The target is the DH domain of Cell division control protein 24 (Cdc24) from Saccharomyces cerevisiae, a nucleotide exchange factor for Cdc42. The site is a mostly helical surface with both nonpolar and charged side chains.

Target sequence: EYVKIIKEFVATERKYVHDLEILDKYRQQLLDSNLITSEELYMLFPNLGDAIDFQRRFLISLEINALVEPSKQRIGALFMHSKHFFKLYEPWSIGQNAAIEFLSSTLHKMRVDESQRFIINNKLELQSFLYKPVQRLCRYPLLVKELLAESSDDNNTKELEAALDISKNIARSINEN

Starting minibinder, 79 residues: MSEEEESELLSVEVLEVTKDEVVFLVRYRTPDGEERERIYRLRSKRKPGLTPEEIRELVEFLAEELGVSAVELAPKKFF

Predicted structure:
């Protein structure tokens, strides 16, 4: 059961990183279109590149942890080591609703004015991608709680307890802003 | 019938560090005893992106925290 939760964590983290990379390609398409200024793009997708670089490292660490016995895994330590990098998402959470409204109101205009289609090309799809960071960060405490519930008296339970606190604070921070 | 299956991590080796990526080789043993290898490429597509130093620190963290050996490549493959 612990192993199943780790496999879910890895698979869903891979999906999240992939979705961020799709969003970044969309950002580049918007930049190349000249329909949105670089200042507007930064406001809409703050720190996206740095977030992708961080999440790629987080994913690789998670994948390598999944290769060892559960008793040797250091998932809790991964959160403890990474906690300050999650601050990259703070500007994202502050501006998310405004970003969705701005892009929704202009998406029709951008498609009509371009002969080539964007990788994200309808309102529901755009909204889905823009909510993914909140959804992902809010899922981390659920995954850590499941791991903790399935852990035994091994050496890593204290680290998982710390990680639960860290992940809850991350989720509260992005969801409250 | 489901059983928990575990692989055993054998090593994490740095194959190449360039300006834009780190390539590492992860060796592990499957539950049925086969040794397998997986290559990871950590890339930044931004300027500025992750530095080679930050990427090397990740590899060292993984080796230390997971209790495996890490082998660095010869210097001529680093910037």

The starting interface is sparse, with binder F24, on strand 2, resting against target I60. Every structure and outcome below reflects a prediction model's reading of the interface rather than an experiment. Each design is built from and compared with the best so far, called the current lead, and replacements are always in the binder.

Design 1 introduces E5D in the N-terminal loop, E8P in strand 1 and E65D in the helix. None of these glutamates has a steady contact with the target. The model suggests that the replacements leave affinity lower than before. The variant cannot be placed with confidence, so contacts offer no explanation, although proline lacks a backbone NH and may disturb the strand.

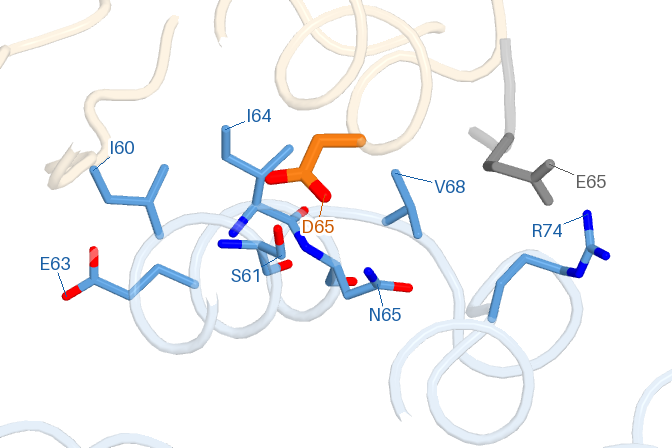
E65D, laid onto the earlier pose near target S61, I64 and R74, with the old side chain gray, the new one orange and target residues blue. Dashes in these pictures mark polar contacts in a single prediction; the discussion ignores those that don't recur across predictions.

Design 2 combines L9I in strand 1 with R46Y in a loop. Binder L9 grazes target V68, and R46 has no consistent partner. The pair is best regarded as a large downgrade to predicted binding. No reliable bound arrangement emerges, and the effect of branching the strand residue cannot be separated from that of removing the loop's charge.

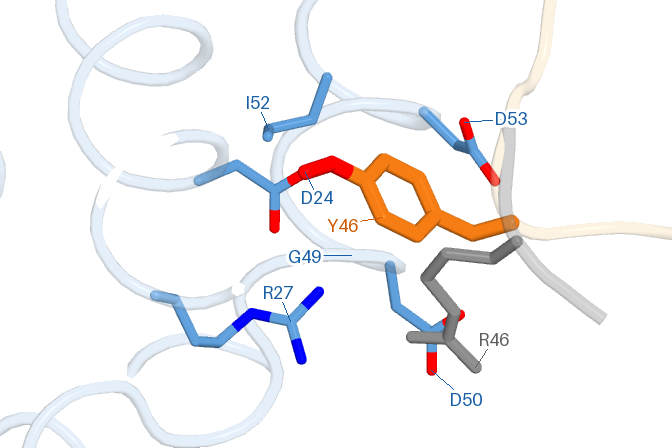
R46Y with target D24, G49, D50 and D53.

Design 3 carries R38G in strand 3 and L58K in the helix, where neither original residue engages the target steadily. Against the current lead, this variant loses heavily on predicted affinity. Its placement is uncertain. A flexible glycine in a strand and a charge in place of leucine could each unsettle the binder's fold.

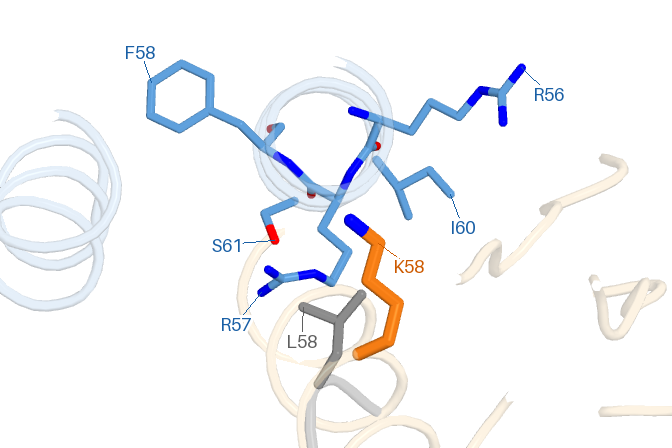
L58K, superimposed on the earlier pose, with target R56, R57 and I60.

Design 4 makes the replacements R46L in the loop and F61S in the helix, again at residues without lasting target contacts. Judged against the current lead, its modelled hold on the target is much looser. The model settles on no clear pose. Exchanging a large aromatic ring for serine may cost nonpolar packing, but R46L could equally be responsible.

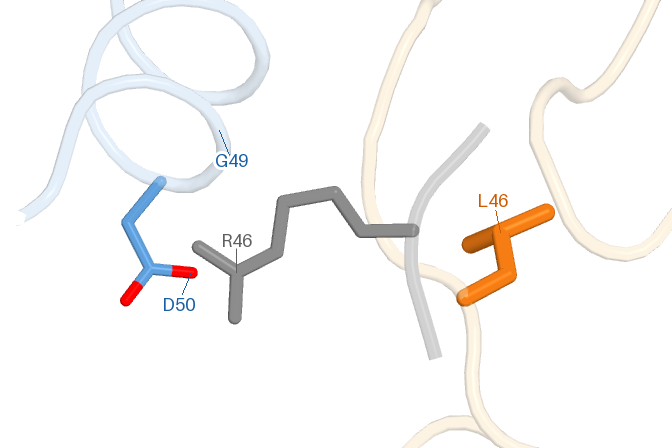
R46L, superimposed on the earlier pose, with target G49 and D50.

Design 5 alters the sheet through F24L and Y28F in strand 2 and Y40R in strand 3. Of these residues, only F24 has a steady partner, target I60. The set is a predicted loss for binding. No dependable pose is found, possibly because stripping aromatic rings from the sheet leaves less surface to cover the target's isoleucine.

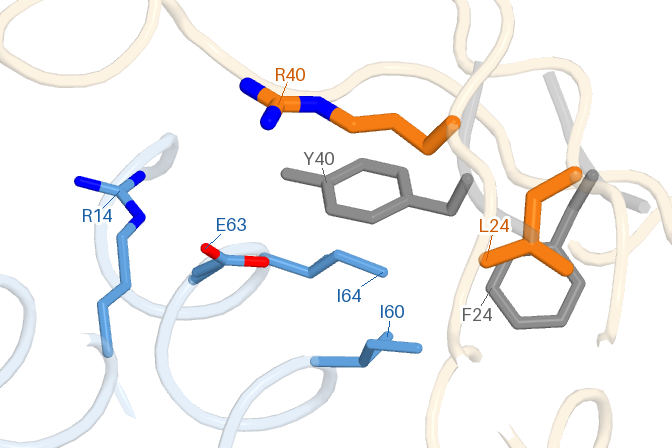
F24L and Y40R, laid onto the earlier pose, with target I60, E63 and I64.

Design 6 pairs S7L in the N-terminal loop with V26M in strand 2, and neither original side chain holds a target contact. With these replacements present, the binder's hold is expected to loosen greatly. The bound position is unresolved, leaving the cause unknown. The starting design remains the current lead.

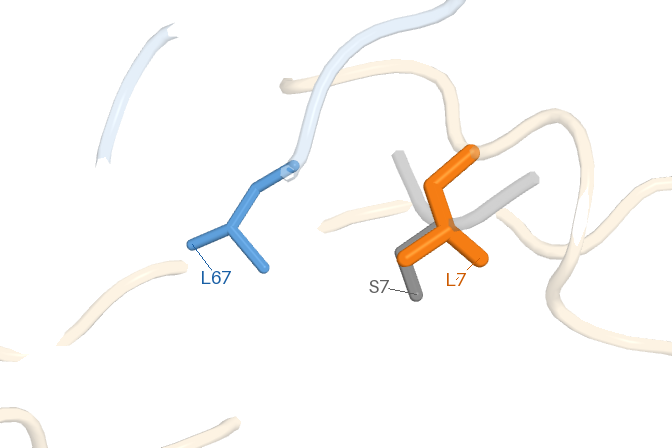
S7L with target L67.

Design 7 introduces E6G in the N-terminal loop, K45A in the loop after strand 3 and L58F in the helix. None of the outgoing residues touches the target consistently. The model suggests that these replacements leave affinity far higher than before, and all three are carried forward in the current lead.

The binder shifts its pose. G6 and S7 form backbone-to-backbone hydrogen bonds with target L67, and binder L9 meets target I64. A45 fits against target G49 and I52, with a backbone hydrogen bond to D53, while neighboring binder R46 forms a salt bridge with that aspartate. F58 lies against target R57 and I60. Glycine's flexibility, alanine's small size and phenylalanine's broad face may all allow a closer fit, but their contributions are not separated here.

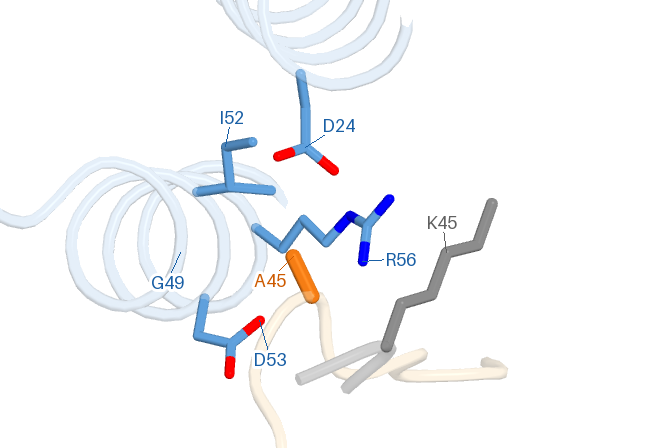
K45A with target G49, I52, D53 and R56.

Design 8 applies A45K and F58L, restoring two starting residues while keeping G6. In the current lead, A45 contacts target G49, I52 and D53, and F58 covers target R57 and I60. The reversal amounts to a large downgrade to computed binding. K45 keeps alanine's contacts and adds a salt bridge with target D24, but brings its positive charge near target R56. L58 reaches R57 but no longer I60, and binder R46, L50 and E65 also lose contacts. E6G alone therefore does not reproduce the predicted gain, and at least one of A45 and F58 matters.

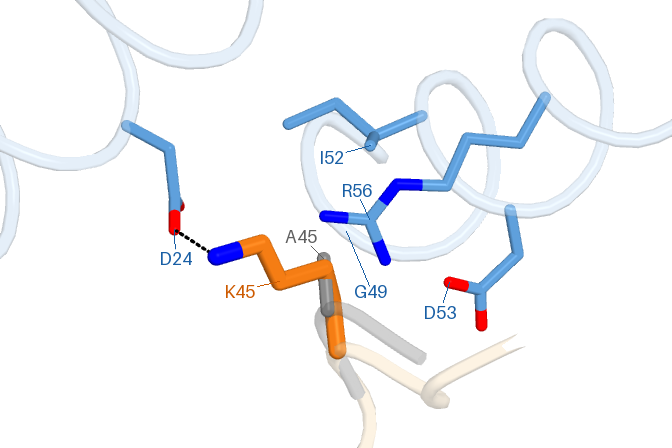
A45K with target D24, I52, D53 and R56.

Design 9 contains S7D, Y28Q and Y40V. Binder S7 bonds to the backbone of target L67, Y28 leans on the same leucine, and Y40 spans target I60 and I64. Against the current lead, the variant loses on predicted affinity. D7 adds a backbone hydrogen bond with target E69, but binder G6 loses its bond to L67. Q28 only brushes L67, and V40 retains I60 without I64. Thinner coverage of this nonpolar patch plausibly outweighs the added bond.

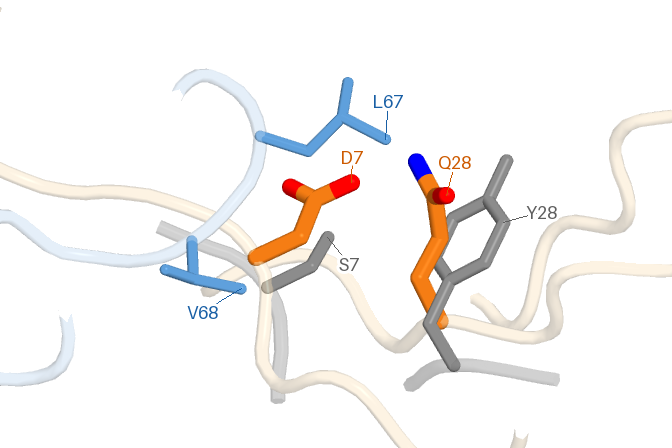
S7D and Y28Q with target L67 and V68.

Design 10 combines A45E with E57D in the helix. A45 sits against target G49 and I52, while binder E57 packs against and hydrogen-bonds to target H81. Judged against the current lead, the variant's predicted hold is much looser. E45 forms a salt bridge with target R56 but approaches the like charge of D24, and the shorter D57 has no steady contact. With both an acid and a base nearby, position 45 may suit neither charge, although losing the H81 contact could also contribute.

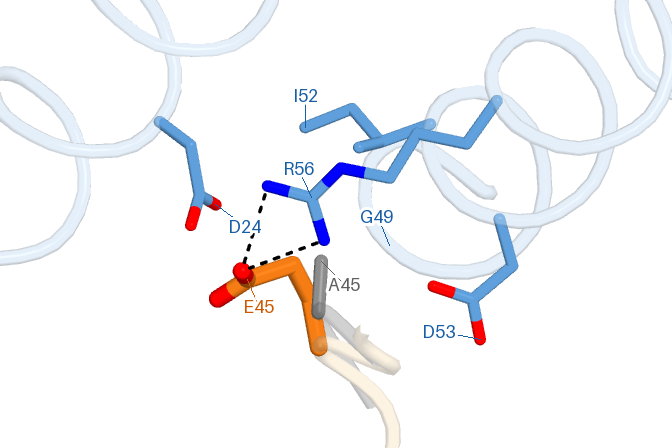
A45E with target D24, I52, D53 and R56.

Design 11 changes two loop residues through E4F and S44R. E4 makes only glancing contact with target L67, and S44 hydrogen-bonds to target D53. The pair is a large loss for modelled binding. F4 packs against L67, but R44 merely skims target D53 and R56. Binder R46 trades its salt bridge with D53 for a backbone hydrogen bond, and binder L50 loses touch with that aspartate. The bulky R44 probably disrupts the network around D53, though it is not tested alone.

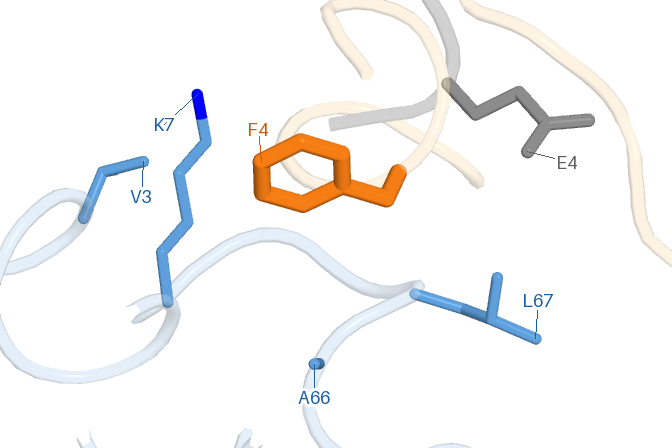
E4F, with the old binder laid onto the new pose, beside target V3, K7 and L67.

Design 12 carries L9I and L50F. In strand 1, L9 contacts target I64 and V68, while loop residue L50 rests on target D53. Provided both replacements are present, the binder's hold is predicted to tighten, and this design becomes the current lead. I9 and F50 keep the same partners, and binder E65 loses a backbone hydrogen bond to target R74, so the contacts do not explain the gain. Isoleucine's preference for strands or the larger surface of phenylalanine may help. L9I also appears in design 2, which fares poorly with a different companion replacement and a different parent.

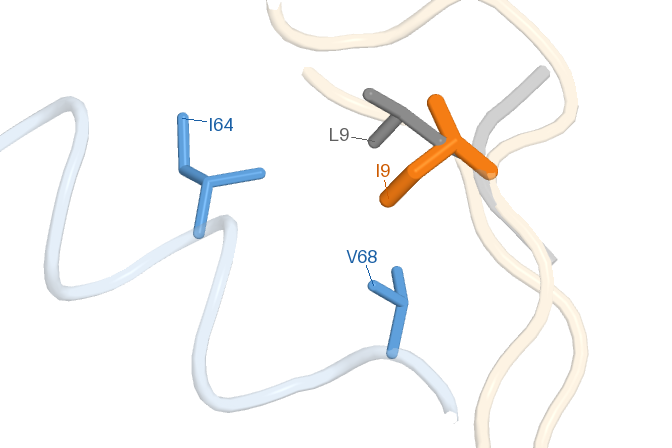
L9I with target I64 and V68.

Design 13 introduces V26M, Y40I and R46N. V26 lightly touches target I64, Y40 covers I60 and I64, and R46 lies against target G49 while forming salt bridges with D50 and D53. The model suggests that the set leaves affinity about where it was, and the current lead is retained. M26 packs against I64, I40 keeps the tyrosine's partners, and N46 hydrogen-bonds to both aspartates. Elsewhere, some packing is gained and some lost. Neutral hydrogen bonds may be adequate at position 46, or the added packing may offset a cost.

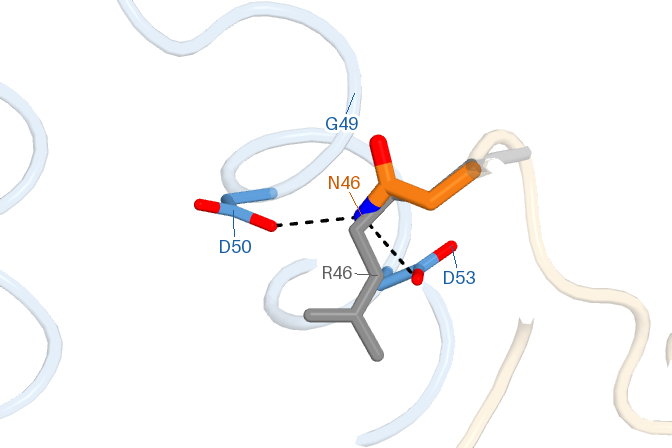
R46N with target G49, D50 and D53.

Design 14 makes the replacements R43K, A45F and F61A. R43, in strand 3, has a backbone hydrogen bond to target R56, A45 contacts target I52 and D53, and F61 rests on target H81. The combination is best read as a large downgrade to predicted binding. K43 only grazes D53 and R56, F45 gains contact with target E21 and R56, and A61 still reaches H81. The ring at 45 may crowd the loop and displace the nearby backbone bond, while alanine at 61 offers less packing surface.

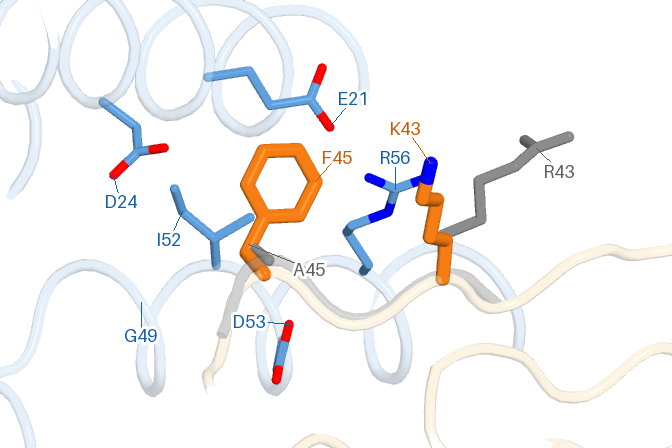
A45F and R43K with target E21, I52, D53 and R56.

Design 15 pairs S2D with R43V. Near the N terminus, S2 just reaches target K7, and R43 makes its backbone hydrogen bond to target R56. Against the current lead, the variant roughly ties on computed affinity and is not carried forward. D2 stays peripheral, and V43 preserves the bond. Binder E5 gains contact with target V3 as binder R38 loses target L67. An interaction made through the backbone plausibly has no particular need for arginine.

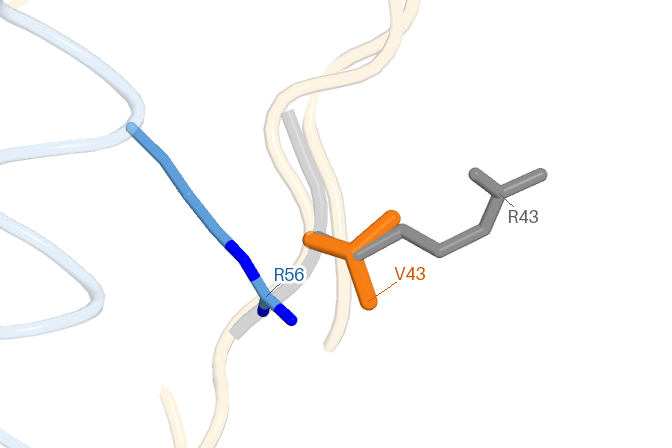
R43V with target R56.

Design 16 alters the helix with F58H and F61M, whose original rings contact target R57 and H81, respectively. Judged against the current lead, the modelled hold is neither appreciably firmer nor looser, so the lead stands. H58 remains on R57, M61 touches target R57, H81 and F85, and binder E65 gains a salt bridge with R57. These additions may be balanced by lost packing of binder F24 on target I60 and binder R46 on target D53.

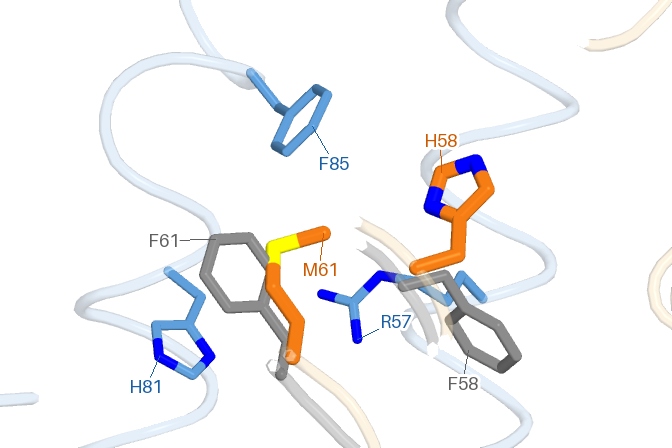
F61M and F58H with target R57, H81 and F85.

The best design overall is design 12, which carries E6G, L9I, K45A, L50F and L58F. Its predicted binding is far better than that of the starting design, and its interface is modelled with confidence.

Final sequence: MSEEEGSEILSVEVLEVTKDEVVFLVRYRTPDGEERERIYRLRSARKPGFTPEEIREFVEFLAEELGVSAVELAPKKFF

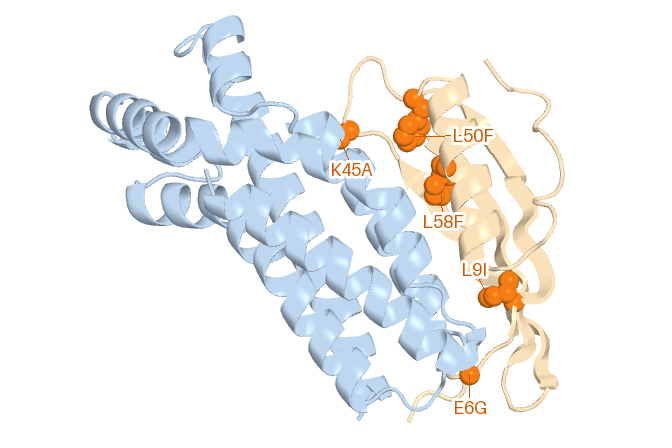
The final complex, with the target pale blue, the binder pale orange and the side chains that differ from the start as orange spheres.

The predictions favor a binder that covers target I60, I64 and V68 with substantial nonpolar side chains, here I9, F24, Y40, L42 and L66, while G6 and S7 pair with the backbone of target L67. Around target D53, they favor a small, uncharged residue at binder position 45, flanked by a compact hydrogen-bonding residue at 44 and a donor such as arginine or asparagine at 46, with F50 alongside. Position 43 contributes a backbone bond to target R56 and accepts valine. On the binder's helix, a ring at 58 and a large nonpolar side chain at 61 suit target R57 and H81, and binder E64 and E65 add hydrogen bonds to that histidine.

The predictions disfavor charge or bulk at binder position 45, arginine at 44, shrinking the tyrosines at 28 and 40 together, and very small residues at 61. Because the replacements are made in groups, these single-position preferences remain inferences.